The target is a peptidoglycan-binding domain-containing protein from Actinomycetes.

Target sequence: MAVSVAMLGSGLLGVATATPASAATPTCDWVGSYAGAWVPMHRGTSTVNCNMVQGTNSPAVQKLQYSMNLCYGENLSLDGDFGPATKAALIRTQRKAGTPADGQYGPNTRTAMYHQAINGGCTRVP

Starting nanobody, numbered sequentially along the chain: EVQLQASGGGFVQPGGSLRLSCAASGYTDSIFAMGWFRQAPGKEREFVSAITTRGGVTTYYADSVKGRFTISRDNSKNTVYLQMNSLRAEDTATYYCAPNFLSEGVRREKSYFYWGQGTQVTVSS

Co-folded model of the target and the binder:
Amino acid sequence: MAVSVAMLGSGLLGVATATPASAATPTCDWVGSYAGAWVPMHRGTSTVNCNMVQGTNSPAVQKLQYSMNLCYGENLSLDGDFGPATKAALIRTQRKAGTPADGQYGPNTRTAMYHQAINGGCTRVP
Amino acid sequence: EVQLQASGGGFVQPGGSLRLSCAASGYTDSIFAMGWFRQAPGKEREFVSAITTRGGVTTYYADSVKGRFTISRDNSKNTVYLQMNSLRAEDTATYYCAPNFLSEGVRREKSYFYWGQGTQVTVSS
């Protein structure tokens, strides 16, 4: 499942280039209701299996900031900018939640950390 | 990608009225408020009004528009309306609407995402 490996000097027989069916985890860029909480979500596919890393800006990042402030006592600006302060807070949150503290939000962090519950307070989600 | 579509702008004499509409498409159940901001040429975008779209109705107004503008919502159409009465030349601007995904920071521009194109309001003799 690869583009022709060396276009230079090979691939002269009508080899079909197949784009791999990538299962790449999309970027969280929206907020959804999921298992009783407000959770970062990818709008295009409505999946909570999505990632956020430093350098992104979205309402999904803003919701992550809000959940860390509410549930882990962080004091982030709720600006939706995943900058160094948000990364540092996420690392602290990940340590408290018992998941690898790499400063990147993904499905493993989603299941480990508490999020803003729809009915008030904080809850974990699958 | 969700954006709110603003419409209803136009030309009006001082003292006149216009009604702006802001229609949302896509996933709206996570939107807590819709806000109106305006920008005149050479000026920063400023808050005008906002209304909560979940739970009970709470409305917000900039001091400069209180008593003249009324914000309302029709959740069955995912639409917010801004009734603008007693218009003045200083109300001339492009009016933008956008969603707020928190129930906080309703007056802060940074709390809103996915800005649309806006609609022009011109108040002139």

Every structure and binding outcome here comes from prediction, not measurement.

The first variant, F101->Y in the binder's CDR3, was predicted to bind far more weakly than the starting design, which served as the reference. The phenylalanine had rested on target W30, V31 and P59, whereas the tyrosine variant could not be placed reliably. This largely nonpolar patch may have had no room or partner for a hydroxyl.

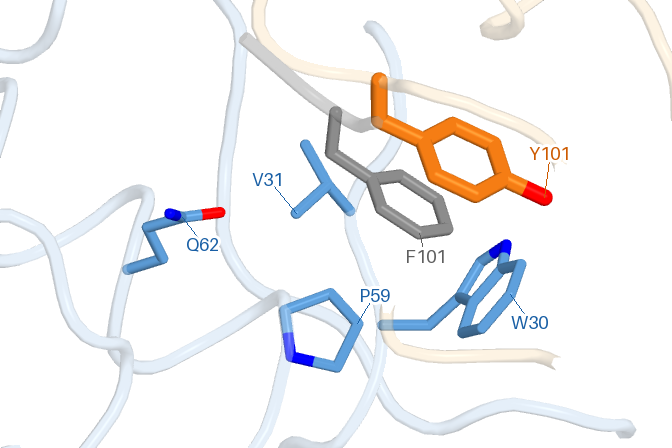
F101->Y beside target W30, V31, P59 and Q62, with the old side chain gray, the new one orange and target residues blue. The close-ups each come from a single predicted structure, whose polar contacts are dashed; some don't hold up in repeat predictions, and the text doesn't count them.

With F32->N/R108->N, computed binding went down sharply. In CDR1, F32 had lain against target W38, while R108 in CDR3 had no lasting partner. No dependable binding mode emerged. Losing the aromatic contact is a plausible cause, but the two mutations were not separated.

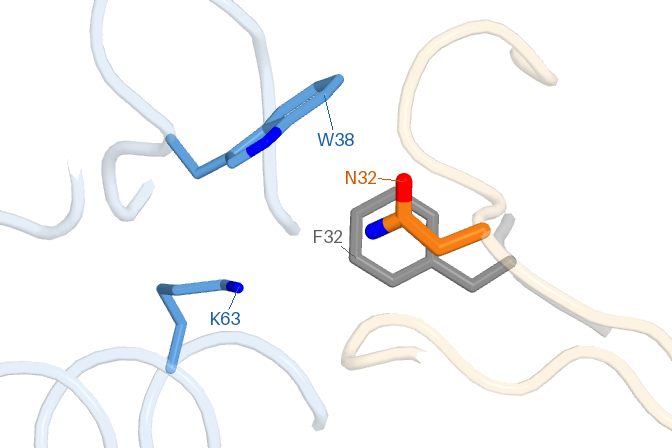
F32->N, shown with target W38 and K63.

D29->S/M34->I/G105->R came out ahead in the prediction and became the reference. In CDR1, position 29 stayed at the fringe of target W38, and position 34 stayed out of the interface. In CDR3, the new arginine reached target L78, which glycine had not. Binder R108 also gained hydrogen bonds to the backbone of target S77 and L78, and the backbone of binder F101 gained one to target K63. Better anchoring of CDR3 may explain the gain, though no single mutation can be credited.

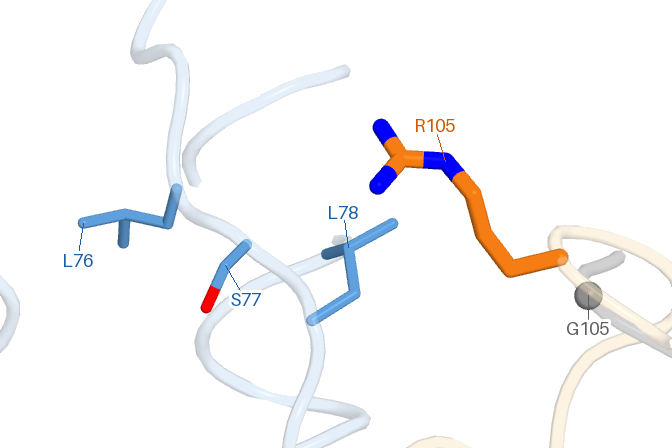
G105->R near target L76, S77 and L78.

Predicted affinity decreased with R54->I in CDR2. Arginine had leaned on target W38, and isoleucine found no stable contact, probably because the shorter, branched side chain could not reach the indole ring.

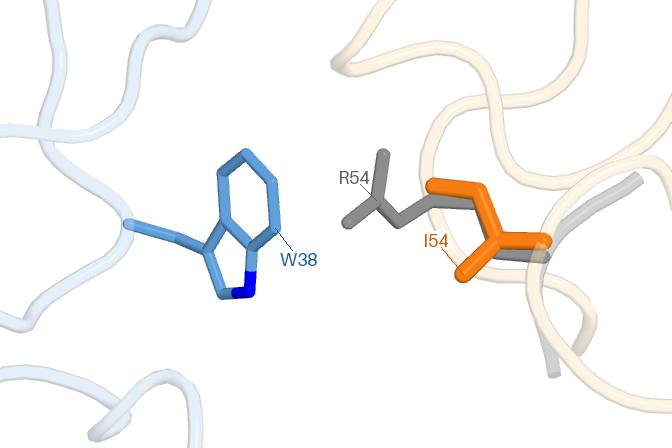
R54->I and target W38.

Y27->K in CDR1 was computed to be strongly unfavorable. The lysine formed a hydrogen bond to target S46 but gave up tyrosine's packing against target W30. A flexible polar contact seems to have been a poor exchange for contact between aromatic rings.

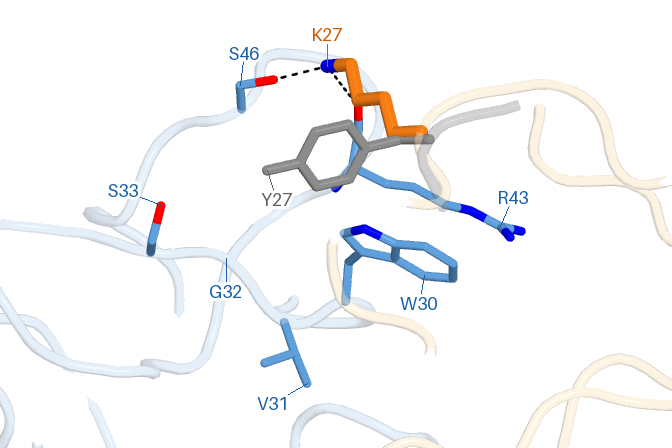
Y27->K among target W30, V31, G32, S33, R43 and S46.

The CDR3 mutation R108->A came out behind in the prediction. Alanine could not supply arginine's hydrogen bonds to the backbone of target S77 and L78. Binder Y27 and S30 picked up contacts with target M41 and W30, respectively, but these apparently did not compensate for releasing that loop.

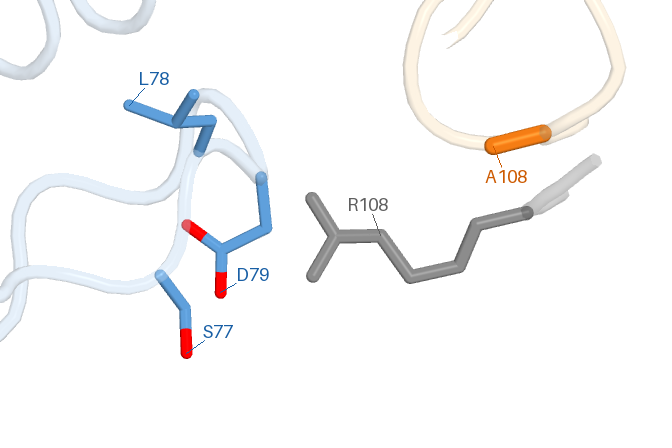
R108->A alongside target S77, L78 and D79.

F101->I increased predicted affinity by a large margin and was carried forward. Isoleucine kept the contacts with target W30 and P59 and the backbone hydrogen bond to K63, and added packing against V31, Q62 and K63. Binder Y27 also gained hydrogen bonds to target W30 and the S33 backbone, plus contact with M41. Given the tyrosine result, a compact nonpolar side chain probably fitted here better than a ring, letting CDR1 settle as well.

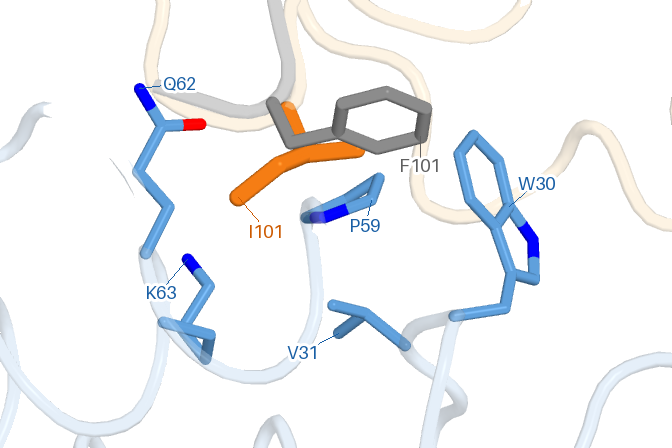
F101->I with target W30, V31, P59, Q62 and K63.

Against this new reference, F32->I/S111->T was predicted to bind more weakly. Position 32 lost its hold on target W38, while position 111 in CDR3 only grazed target Q62 with either side chain. Binder E1 also stopped packing against target R43, and binder R108 lost its hydrogen bonds to the target backbone. The missing phenyl ring is the likelier cause, although the threonine may have contributed.

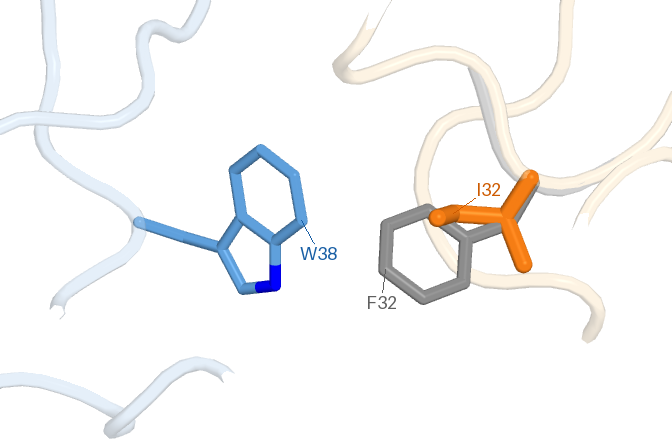
F32->I next to target W38.

Computed binding went down steeply with Y114->D in CDR3. Tyrosine had touched target W30, R43 and P59 and hydrogen-bonded to the backbone of target D29. Aspartate replaced all this with a salt bridge to R43, while binder E1 lost its own bridge to that arginine. The charge pair had in effect only moved, and new contacts between binder E104 and target Y66 apparently could not make up for the ring.

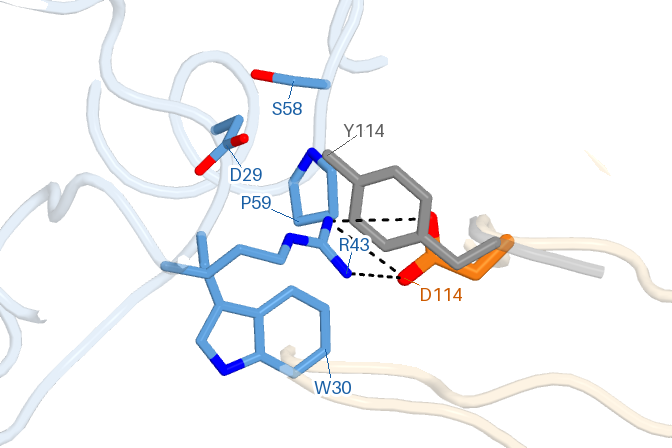
Y114->D among target D29, W30, R43, S58 and P59.

E104->Y/F113->W, both in CDR3, was predicted to bind more tightly and took over as the reference. Glutamate had only skimmed target Y66 and L78, whereas tyrosine settled against L78. Tryptophan retained phenylalanine's contacts with target N57, S58, P59 and Q62, extended to G80 and made a hydrogen bond to Q62, which a phenyl ring cannot offer. Binder L102 gained target K63, although binder I101 lost target V31 and P59, and binder R105 lost a hydrogen bond to the target S77 backbone. Either new aromatic residue, or both, could account for the improvement.

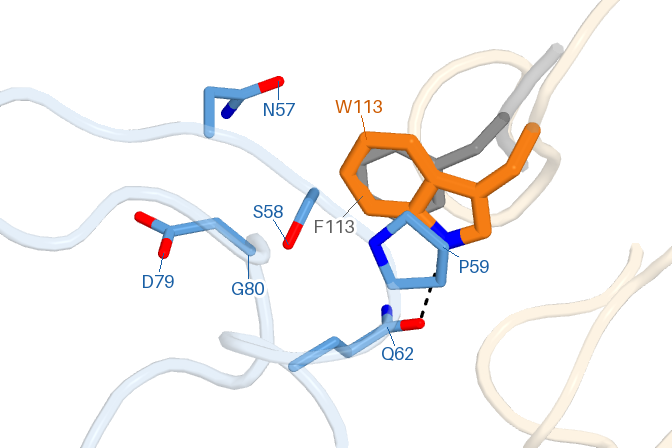
F113->W with target N57, S58, P59, Q62, D79 and G80.

S29->I in CDR1 came out far behind in the prediction. Serine had merely brushed target S33 and W38, and isoleucine had no persistent contact, so the direct interactions explain little. Nearby, however, binder Y27 lost its backbone hydrogen bond to target W30 and its contact with G32, while binder I31 and F32 found additional partners. The salt bridge from binder E1 to target R43 also went. The bulkier residue may have reshaped the loop.

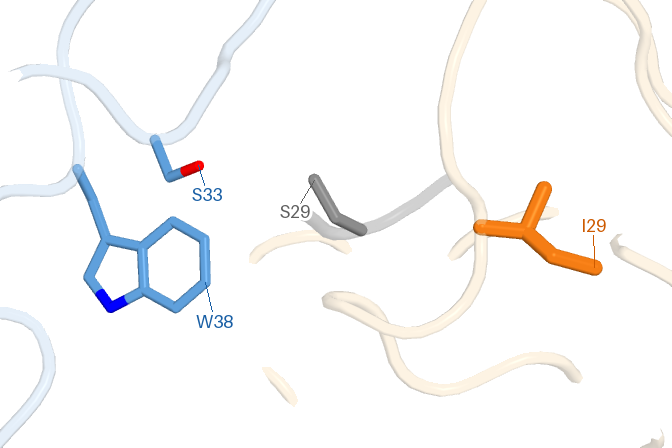
S29->I near target S33 and W38.

T53->L in CDR2 left predicted affinity essentially unchanged, and the reference was kept. Neither side chain engaged the target, consistent with a position outside the interface.

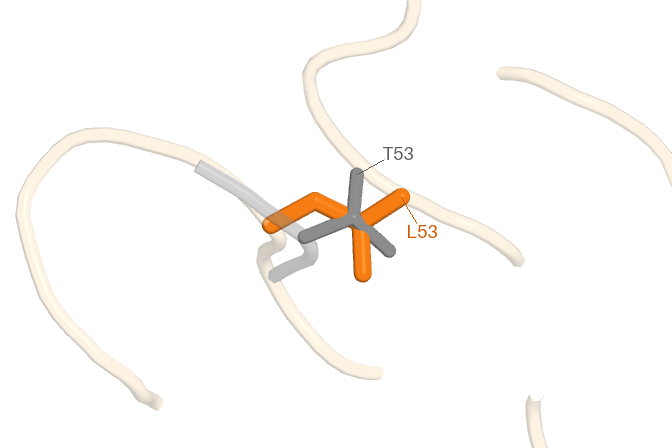
T53->L, with no target residue close enough to draw.

Y27->D/I31->R/R54->E, spanning CDR1 and CDR2, was computed to be highly unfavorable. Aspartate kept target M41 and hydrogen-bonded to S46, but lost tyrosine's interactions with W30, G32 and S33. Position 31 moved from target W30 to W38, which position 54 abandoned. Binder S30 also lost its hydrogen bonds to target W30 and V31, despite new packing by binder S29 and F32. CDR1 appeared to have shifted across the surface, with each mutation's share unresolved.

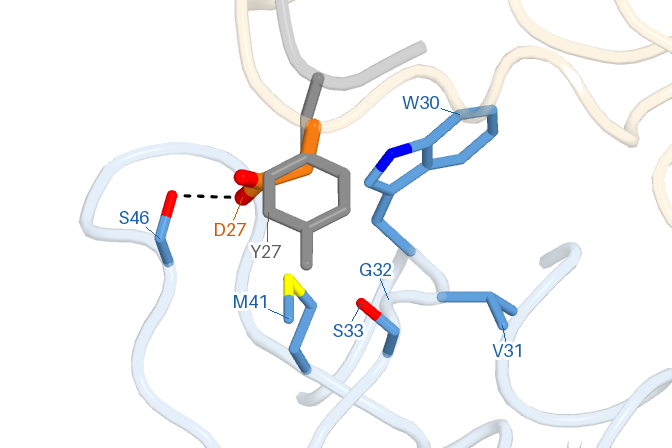
Y27->D among target W30, V31, G32, S33, M41 and S46.

Predicted affinity decreased greatly with Y27->L/F32->I/R54->A. None of the replacements held on to the target, so the contacts of position 27 around target W30 disappeared along with those of positions 32 and 54 on target W38. Binder S30 lost W38 too. As a set, these smaller nonpolar residues seemed to lack the shape and reach that the two tryptophans required.

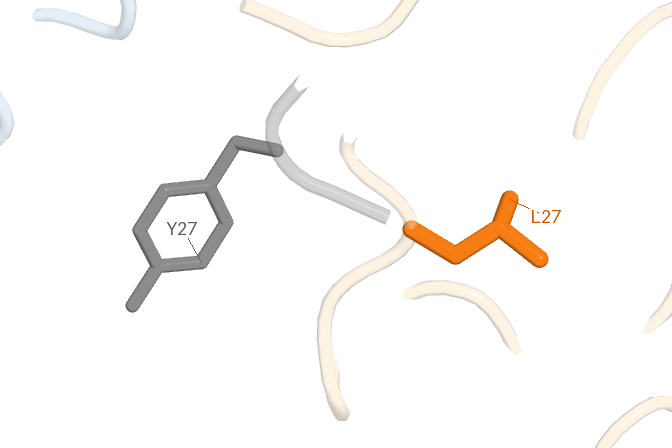
Y27->L, with the old binder laid onto the new pose and no target residue near enough to draw.

Computed binding went down with Y27->W. Although aromatic, tryptophan preserved neither the packing on target W30, G32 and M41 nor the hydrogen bonds to W30 and the S33 backbone. Together with the other replacements here, this suggests that tyrosine's particular size and hydroxyl mattered.

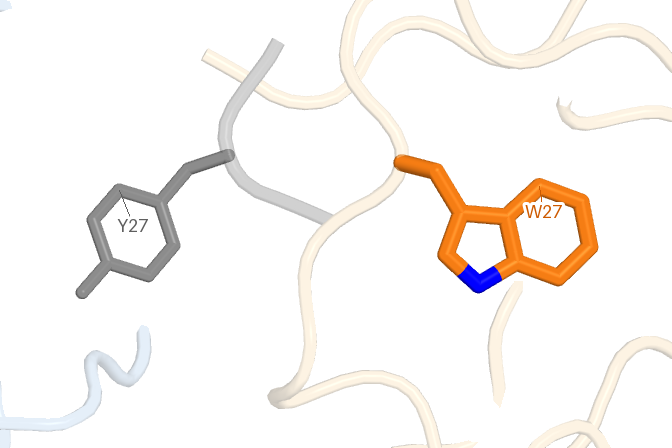
Y27->W, with the old binder overlaid on the new pose and no target residue within drawing range.

The W113->L variant was predicted to bind much more weakly. Tryptophan had covered target N57, S58, P59, Q62 and G80, and with leucine the complex had no trustworthy arrangement. Since phenylalanine had also been accommodated here, the surface probably called for a broad, flat ring.

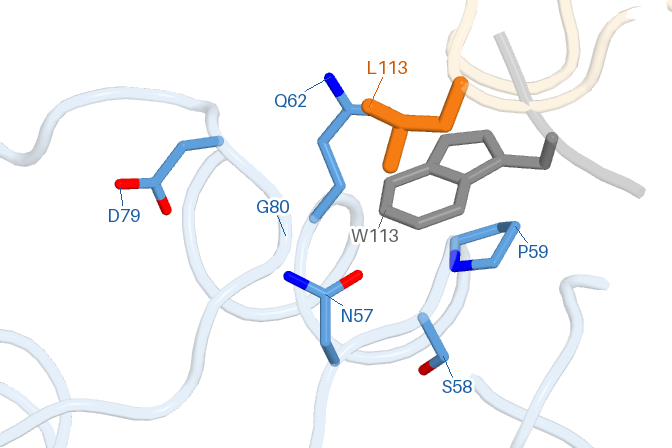
W113->L beside target N57, S58, P59, Q62, D79 and G80.

S30->K/F32->K/I101->T fell well behind the reference in the prediction. Binder S30 had hydrogen-bonded to target W30 and the V31 backbone, binder F32 had met target W38, and binder I101 had nestled against target W30, Q62 and K63. The variant's placement was too uncertain to read new contacts from. Long charged side chains in CDR1 and a smaller, polar residue at 101 could each have disrupted the fit.

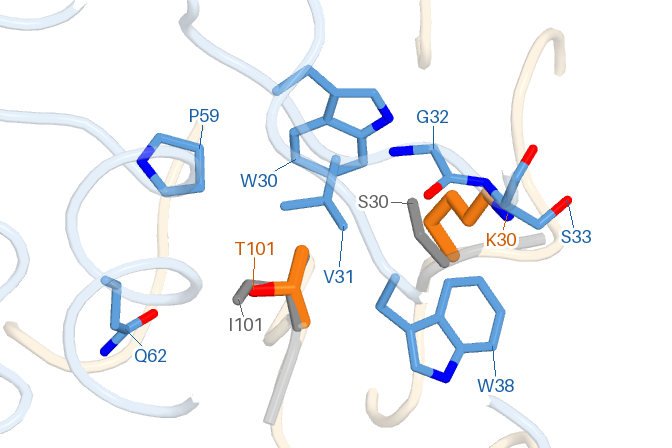
I101->T and S30->K, laid onto the earlier design's pose, with target W30, V31, G32, S33, W38, P59 and Q62.

The best design overall carried D29->S/M34->I/F101->I/E104->Y/G105->R/F113->W. It was predicted to bind far more tightly than the starting nanobody, with a confidently modelled interface.

Its sequence: EVQLQASGGGFVQPGGSLRLSCAASGYTSSIFAIGWFRQAPGKEREFVSAITTRGGVTTYYADSVKGRFTISRDNSKNTVYLQMNSLRAEDTATYYCAPNILSYRVRREKSYWYWGQGTQVTVSS

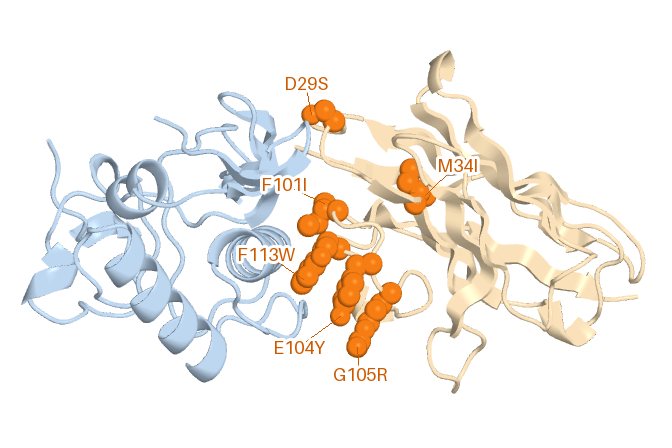
The whole final complex, with the target pale blue, the binder pale orange and side chains that differ from the start as orange spheres.

The predictions favor a binder that covers target W30 and W38 while CDR3 spreads over target P59, Q62, K63 and L78. Around W30, they favor tyrosines at binder positions 27 and 114, each combining ring packing with a hydrogen bond to the target backbone, supported by the small, hydrogen-bonding S30. At W38, they favor the long arginine at binder position 54 and probably a ring at 32, though that position was never changed alone.

In CDR3, the clearest predicted gain came from a compact, hydrophobic isoleucine at 101. Position 113 favors an aromatic residue, with tryptophan doing best in combination with Y104, which joined binder L102 on target L78. Binder R108 is worth keeping, although its hydrogen bonds did not persist in the final interface. The predictions argue against tyrosine at 101, leucine at 113, isoleucine at the seemingly peripheral position 29, and trading the tyrosine at 27 or 114 for a charged residue, even when that offers a new hydrogen bond or salt bridge.